# Side-chain recognition between a nanobody and a DUF2442 protein

The starting design is a nanobody directed at a bacterial DUF2442 domain-containing protein.

Target sequence: MSVLLEKNGTTTAEVTMINARGILLFVGGKEYYLSYDRYPWFRNAKVSDVLDVTMPDEESLRWDAIDVDLEIDSIIHPERYPISF

Starting nanobody: DVQLVESGGGSVQAGGSLRLSCAASGKVSSIRMVGWFRQAPGKEREGVAAGRLNLGIIYYADSVKGRFTVSLDNAENTVYLQMNSLKPEDTALYYCAAGLRYKLVPSRLSNYAYWGQGTQVTVSS

Predicted structure:
């Protein structure tokens, strides 16, 4: 799903909660839970770095301080992106 | 900015073992992902084992699980692939690859910006 909430041409992706087991990400009008088991880079990152997410394009998320690049499709459809070979 | 050199390939009988080395030089502190890939004649390049360097997490293809092991030597900036119980179907050119960003899918070739020239492994029955 690629529907974005838009008011000024700026993309809208936001980390809305950080807890002991993962983070909540708001993108495309919905919230998605990203567990540290599947997304381990967030487990030991500083809160300010985890909150600092950007969208380089309509299909991508970036956390620049921790060098993480994620495809939004991989969050919406994790079954298409197996981590194991 | 990163150079990768594989070594350790050769010919062995089925059931044998080999250890491949991948020496990294240049801006090695920028590496976030490392993987071993292989390409048999007439086939597409495929992932063998890959991991997130500073997280110590290594993923293995099902076809090599339990037989192949990746290890790191940070002092030498070298990644190893220990290959045990080799089979003729393991015959391929083996490549070391490195990526500068953490990416979700470790087997995806496009996640790796730097590649070595490859080292040949030949397993005879």
């Amino acid at each position: 799903m690629s529907v974005l909430l838009e008011k000024n041409g700026t993309t809208t992706a936001e980390v809305t909660m950080i807890n002991a087991r993962g983070i909540l990400l708001f993108v495309g009008g919905k919230e998605y839970y990203l567990s540290y088991d599947r997304y381990p880079w967030f487990r030991n990152a500083k809160v300010s770095d985890v909150l600092d997410v950007t969208m380089p394009d309509e299909e991508s998320l970036r956390w620049d301080a921790i060098d993480v690049d994620l495809e939004i499709d991989s969050i919406i459809h994790p079954e298409r992106y197996p981590i194991s070979f | 900015d990163v150079q990768l050199v594989e070594s350790g390939g050769g010919s062995v009988q089925a059931g044998g073992s080999l250890r491949l080395s991948c020496a990294a030089s240049g801006k090695v502190s920028s590496i976030r992902m490392v993987g071993w890939f292989r390409q048999a004649p007439g086939k597409e390049r495929e992932g063998v084992a890959a991991g997130r360097l500073n997280l110590g997490i290594i993923y293995y293809a099902d076809s090599v699980k339990g037989r192949f092991t990746v290890s790191l030597d940070n002092a030498e900036n070298t990644v190893y692939l220990q290959m045990n119980s080799l089979k003729p179907e393991d015959t391929a050119l083996y490549y070391c690859a490195a990526g500068l960003r953490y990416k979700l899918v470790p087997s995806r070739l496009s996640n790796y910006a730097y590649w070595g020239q490859g080292t040949q492994v030949t397993v005879s029955s």

All structures, gains, losses and neutral effects described here are computational estimates rather than measurements. Numbering is sequential along each chain, not by an antibody scheme.

The nanobody's CDR3 lies along the target strand running through Asp67, Val68 and Asp69, then reaches the target's tail at Tyr81, Ile83 and Phe85. CDR2 covers target Pro40 and Trp41 and also meets Phe85, while CDR1 forms a salt bridge to Asp67. Every substitution is in the binder, and each variant is compared with the parent sequence, the best design so far.

1. The first variant combines Leu100Pro, Arg101Tyr and Tyr102Thr. Leu100 has no steady partner, Arg101 pairs with target Asp69, and Tyr102 touches target Trp41, Asp67 and Val68. Once these are introduced, the predicted interaction weakens greatly. No reliable pose emerges, and the three effects cannot be separated.

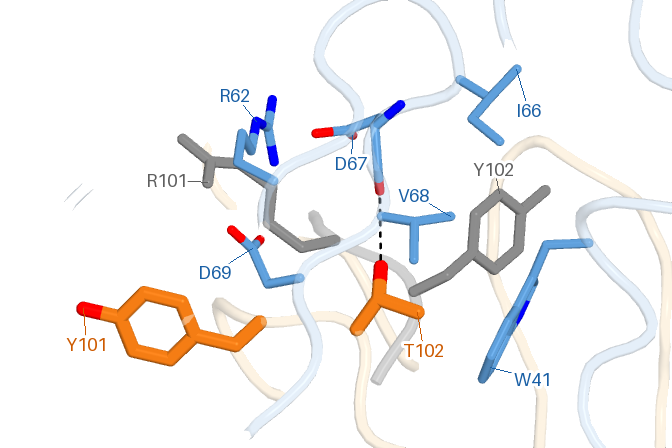
Tyr102Thr and Arg101Tyr near target Trp41, Arg62, Asp67 and Asp69, with old side chains gray, new ones orange and target residues blue. Throughout, dashed lines are the polar contacts of just the one model drawn; the text counts only contacts that most of the models share.

2. Here Arg32Lys, Tyr59Asn and Val105Tyr are examined, at positions contacting target Asp67, Phe85 and Tyr81, respectively. Predicted binding is sharply diminished. The binder's placement becomes uncertain. Lysine keeps the charge, but the shrinkage at 59 or the added bulk at 105 may fit poorly.

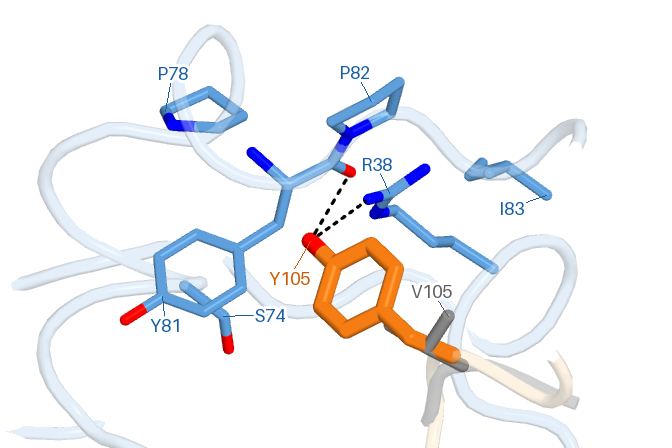
Val105Tyr beside target Tyr81, Pro82 and Ile83.

3. Tyr59Leu replaces a CDR2 ring that rests against target Phe85. With it, the binder is expected to bind less tightly. Leucine still reaches Phe85, but binder Leu55, Ile57 and Leu104 lose their respective contacts with target Trp41, Pro40 and Arg38. The broader ring probably helps seat the surrounding surface.

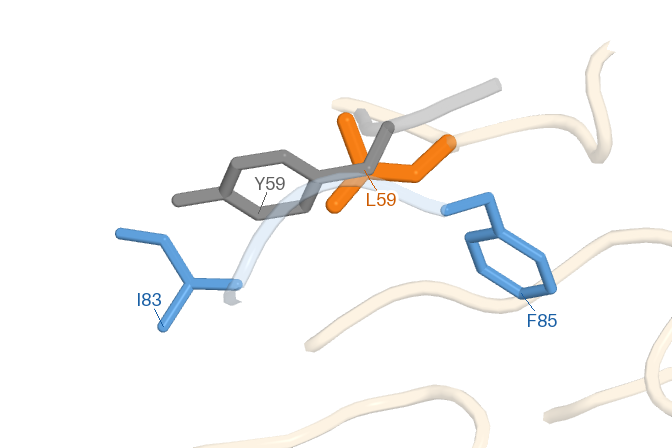
Tyr59Leu beside target Ile83 and Phe85.

4. Tyr102Asn, Val105Trp and Arg108Leu alter the residues that meet target Trp41, Tyr81 and Glu71, respectively. Once they are introduced, the modelled interaction weakens severely. The complex has no dependable arrangement; a lost ring, a crowded position or a lost salt bridge could each contribute.

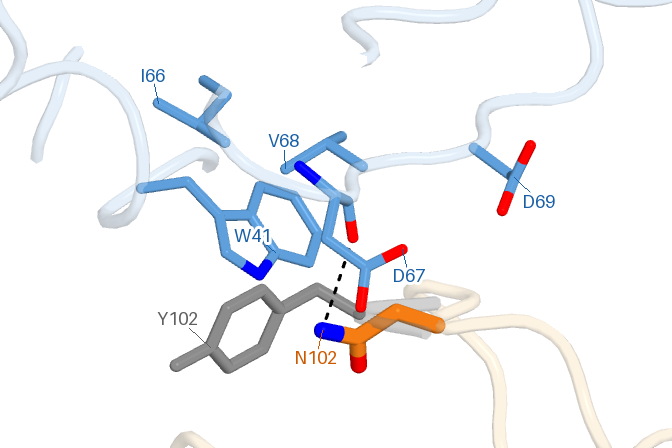
Tyr102Asn near target Trp41, Asp67 and Val68.

5. Here Tyr102Ile, Leu104Phe and Ser107Pro are examined. Tyr102 lies along the target strand, Leu104 touches target Arg38, Tyr39 and Ile83, and Ser107 touches target Phe85. Computed binding is greatly diminished, with no trustworthy pose. Proline may distort the loop, although its effect is not isolated.

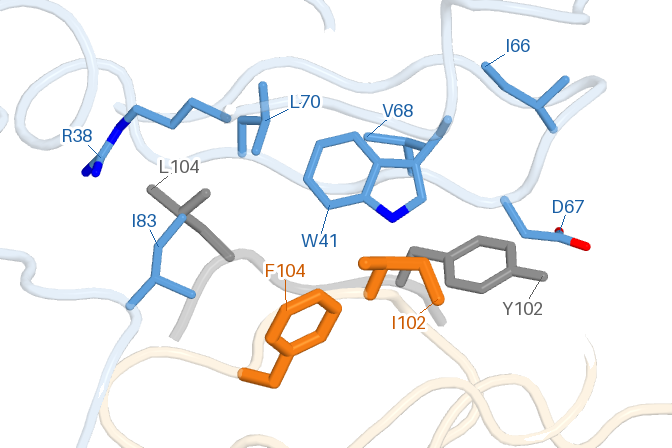
Leu104Phe and Tyr102Ile, overlaid on the parent pose, near target Arg38, Trp41, Val68 and Ile83.

6. Ala50Ile, Pro106Phe and Ser107Leu enlarge three residues that all touch target Phe85. With them, the binder is expected to bind far less tightly. Its position is unresolved, perhaps because the larger side chains together overfill the space around the target's tail.

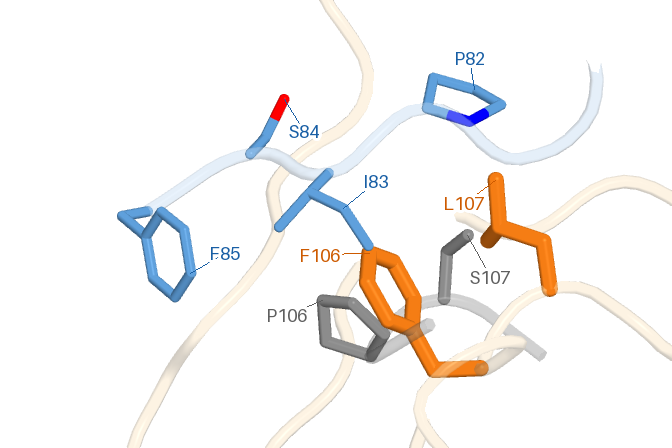
Pro106Phe and Ser107Leu beside target Ile83, Ser84 and Phe85.

7. Arg101Asn changes a residue that pairs with target Asp69 while lying near the like charge of target Arg62. Once it is introduced, the predicted interaction weakens drastically and no credible pose remains. Arginine's reach and attraction to the acidic strand apparently outweigh any repulsion from Arg62.

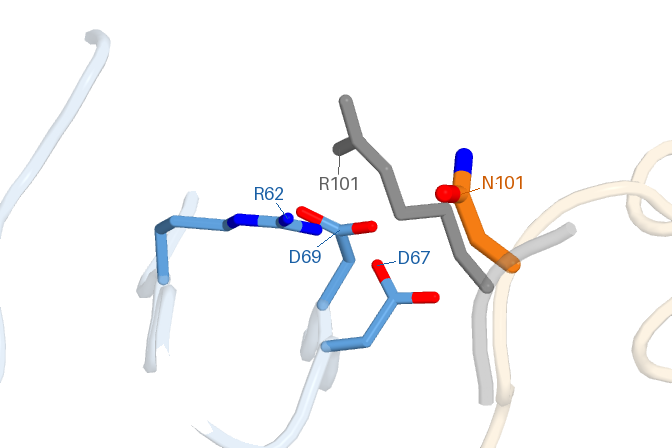
Arg101Asn near target Arg62, Asp67 and Asp69.

8. Here Gly99Asp is examined, at a CDR3 position with no steady target contact. Predicted binding is greatly enhanced, and this variant becomes the parent sequence. Asp99 also makes no steady contact, but binder Arg101 gains salt bridges to target Asp64 and Asp67, while binder Lys103 loses its bridge to Asp69. Replacing flexible glycine may favor a loop shape that presents Arg101 better.

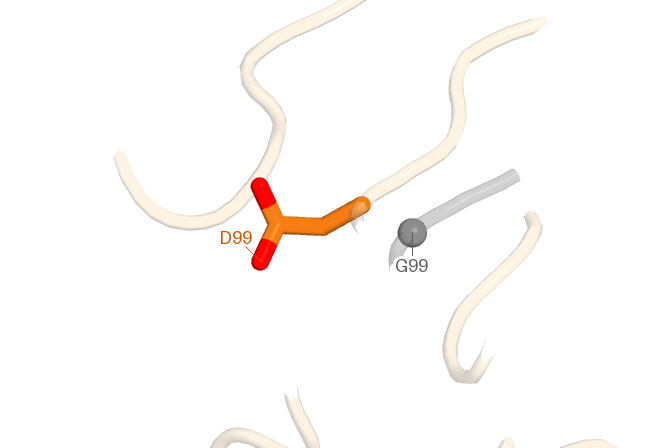
Gly99Asp, with no target residue close enough to be drawn.

9. Tyr59Leu, Tyr102Arg and Leu104Phe replace residues touching, respectively, target Ile83 and Phe85, Trp41 and the strand, and Arg38, Tyr39 and Ile83. With them, the binder is expected to bind much less tightly, and its orientation is unsettled. Tyr59Leu was unfavorable alone, but the others' share is unknown.

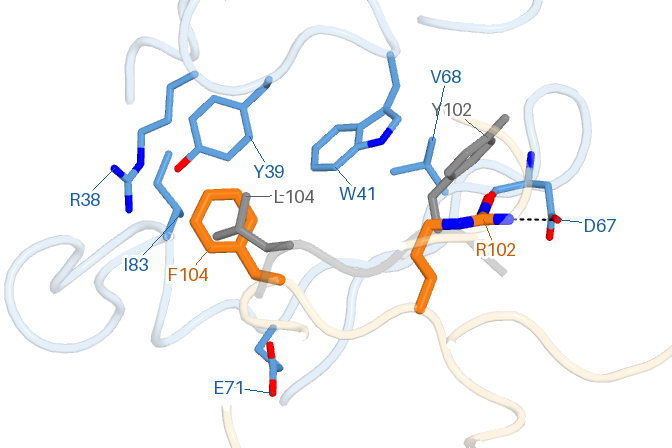
Leu104Phe and Tyr102Arg near target Arg38, Tyr39, Trp41 and Asp67.

10. Arg32His alters the partner of target Asp67, while Tyr59Leu and Ser107Phe alter two neighbors of target Phe85. Once they are introduced, the computed interaction weakens steeply, leaving no convincing arrangement. Histidine, shorter and mostly uncharged, is probably a poor replacement in a salt bridge, though it is not tested alone.

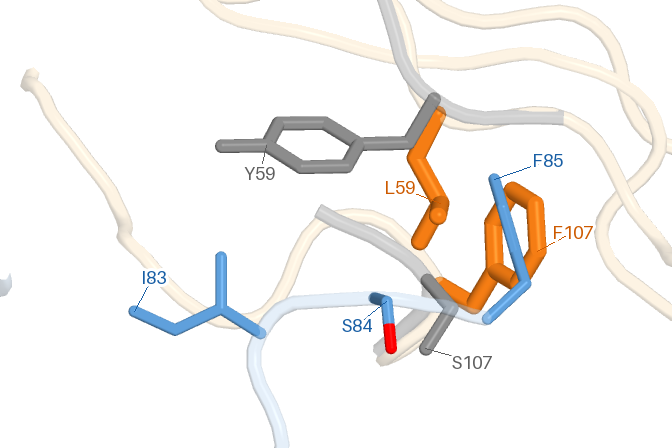
Tyr59Leu and Ser107Phe, overlaid on the parent pose, beside target Ile83, Ser84 and Phe85.

11. Here Leu104Asp is examined, where leucine nestles among target Arg38, Tyr39 and Ile83. Modelled binding is heavily diminished. Aspartate instead touches target Leu70 and hydrogen-bonds to Ser74, and binder Arg101 loses its bridges to target Asp64 and Asp67. One hydrogen bond seems unable to repay placing a charge in this largely nonpolar pocket.

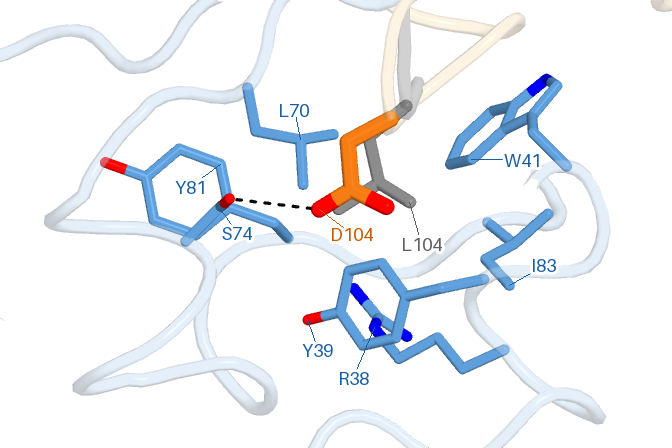
Leu104Asp among target Arg38, Tyr39, Leu70, Ser74 and Ile83.

12. Arg32Leu, Leu55Phe and Ser107Arg change the contacts with target Asp67, with Pro40 and Trp41, and with Phe85, respectively. The binder is expected to bind far less tightly. No pose is well supported; leucine cannot form the salt bridge, and either enlarged residue might crowd the interface.

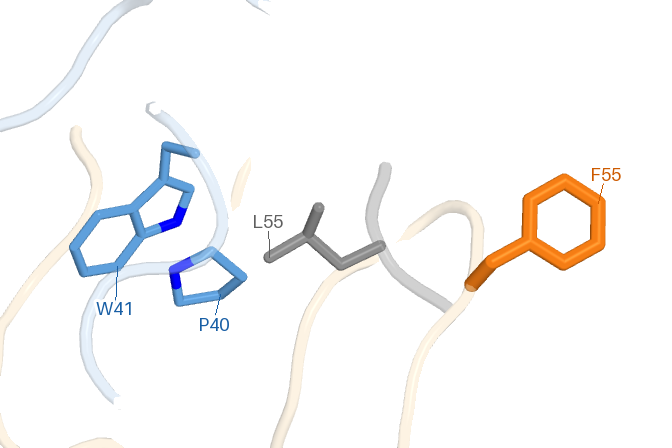
Leu55Phe, overlaid on the parent pose, beside target Pro40 and Trp41.

13. Arg32His, Tyr59Gln and Val105Trp replace partners of target Asp67, of Ile83 and Phe85, and of Tyr81, respectively. Once they are introduced, the predicted interaction weakens greatly. The binder cannot be placed reliably, so contacts do not reveal which substitution matters most.

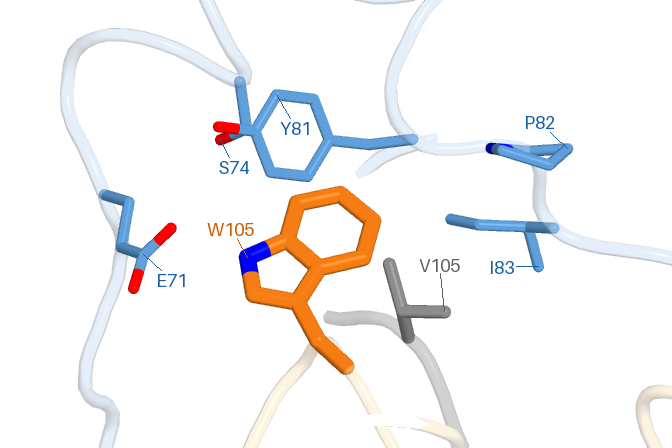
Val105Trp near target Glu71, Tyr81 and Ile83.

14. Here Tyr59Lys is examined, replacing the ring against target Ile83 and Phe85. Predicted binding is sharply diminished, and the pose becomes uncertain. A flexible, charged chain probably suits these hydrophobic partners even less than leucine does.

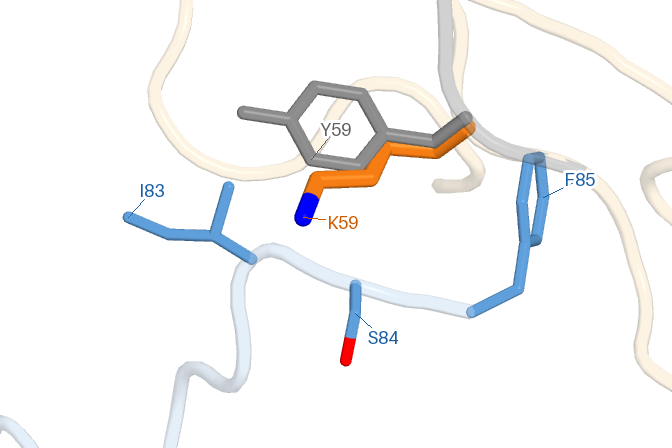
Tyr59Lys, overlaid on the parent pose, beside target Ile83, Ser84 and Phe85.

15. Arg52Trp, Pro106Val and Ala113Asp come together. Arg52 touches target Trp41, Pro106 touches target Ile83, and Ala113 has no steady partner. With them, the binder is expected to bind more tightly, and all three enter the parent sequence. Trp52 spans target Pro40, Trp41 and Ile83. Val106 touches target Ile83 and Ser84 and forms a backbone hydrogen bond with Ile83, plausibly through the amide hydrogen that proline lacks. Asp113 makes no steady contact, while binder Leu104 gains target Trp41. Fuller nonpolar packing may explain the gain, but no single substitution can be credited.

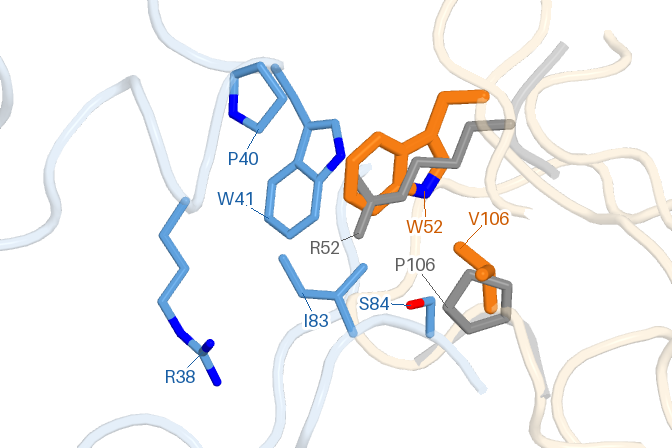
Arg52Trp and Pro106Val near target Pro40, Trp41, Ile83 and Ser84.

16. Trp52Tyr shrinks the ring spanning target Pro40, Trp41 and Ile83. Once it is introduced, the modelled interaction persists essentially unaltered, and the parent is kept. Tyrosine retains Pro40 and Trp41 but not Ile83, and binder Val106 loses its backbone hydrogen bond and its contact with target Ser84. Either ring appears adequate.

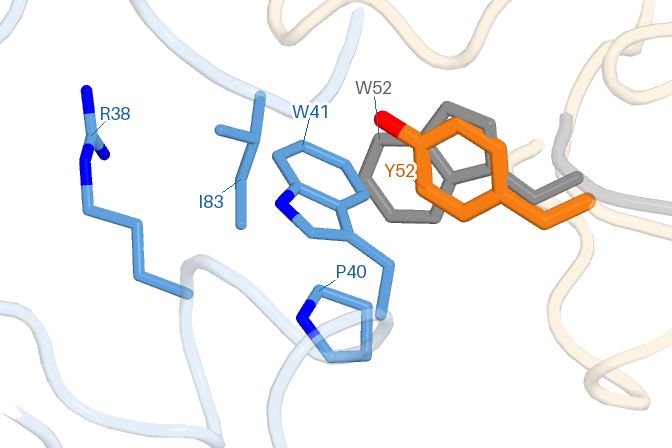
Trp52Tyr beside target Pro40, Trp41 and Ile83.

17. Here Leu104Ile is examined, in the pocket now formed by target Arg38, Tyr39, Trp41, Leu70 and Ile83. Computed binding is virtually unaffected, and leucine stays. Isoleucine keeps the same partners, suggesting that size and hydrophobicity matter more here than branching.

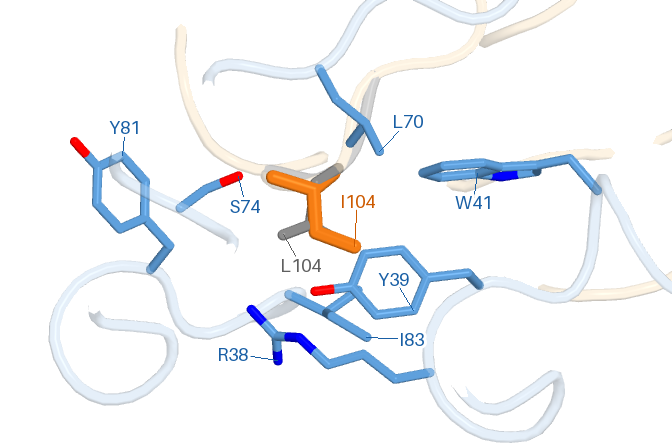
Leu104Ile among target Arg38, Tyr39, Trp41, Leu70 and Ile83.

18. Val106Phe enlarges a residue that touches target Ile83 and Ser84 and hydrogen-bonds to the Ile83 backbone. With it, the binder is expected to bind about as tightly, and valine is retained. Phenylalanine adds target Phe85 but loses the hydrogen bond, while binder Tyr59 loses target Ser84 and Phe85. These changes may roughly cancel. The tolerance also suggests that phenylalanine here was not by itself the problem in variant 6.

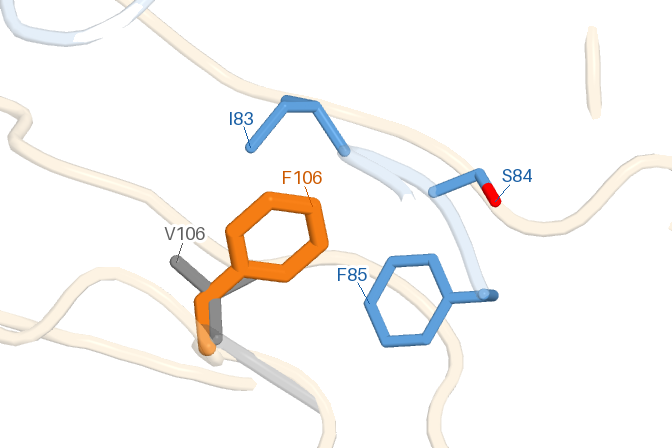
Val106Phe beside target Ile83, Ser84 and Phe85.

19. Ala50Arg, Tyr102His and Val106Ala come together. Ala50 grazes target Phe85, Tyr102 meets target Trp41 and the strand, and Val106 lies against target Ile83 and Ser84. Once they are introduced, the predicted interaction weakens. Arg50 hydrogen-bonds to the target backbone at Ile83, and His102 does so at Ile66 and Asp67 while keeping the strand pairing. However, Ala106 trades target Ile83 for Phe85, binder Tyr59 loses target Ser84 and Phe85, and binder Arg101 loses target Asp64. The added polar bonds apparently fail to offset these losses.

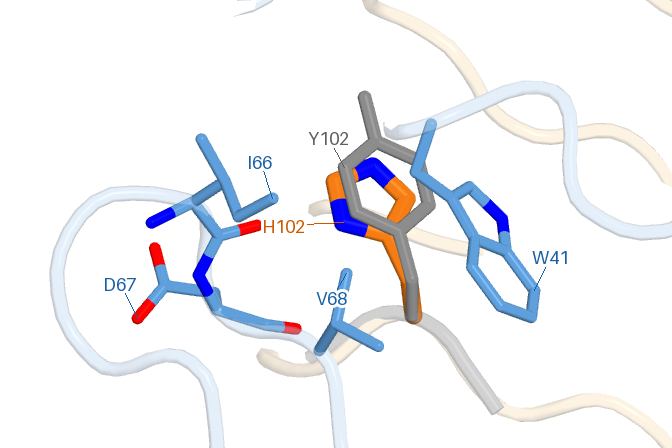
Tyr102His near target Trp41, Ile66, Asp67 and Val68.

The best design overall is variant 15, carrying Arg52Trp, Gly99Asp, Pro106Val and Ala113Asp. It is predicted to bind far better than the starting design, with a confidently modelled interface.

Final nanobody: DVQLVESGGGSVQAGGSLRLSCAASGKVSSIRMVGWFRQAPGKEREGVAAGWLNLGIIYYADSVKGRFTVSLDNAENTVYLQMNSLKPEDTALYYCAADLRYKLVVSRLSNYDYWGQGTQVTVSS

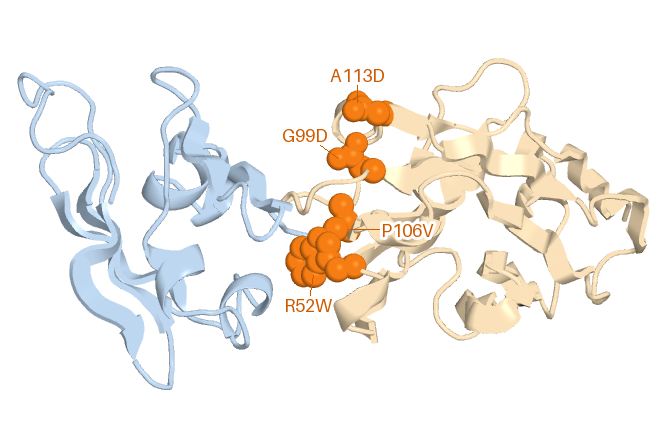
The whole final complex, with the target pale blue, the binder pale orange and side chains that differ from the start as orange spheres.

Against this target, the predictions favor positive charge along the acidic strand. Binder Arg101 is central, bridging target Asp64, Asp67 and Asp69, and Asp99 seems to support it indirectly. Binder Arg32 and Arg108 add bridges to target Asp67 and Glu71, and Tyr102 pairs backbones with the strand while touching target Trp41. These three were changed only in combinations, all unfavorable, so their individual importance is less certain.

On the neighboring nonpolar surface, the predictions favor leucine or isoleucine at binder position 104, tryptophan or tyrosine at 52 over target Pro40 and Trp41, tyrosine at 59 against the target's tail, and valine or phenylalanine at 106. They disfavor asparagine at 101, aspartate at 104, and leucine or lysine at 59. Enlarging positions 50, 105 or 107 also fares poorly, though on evidence from combined substitutions only.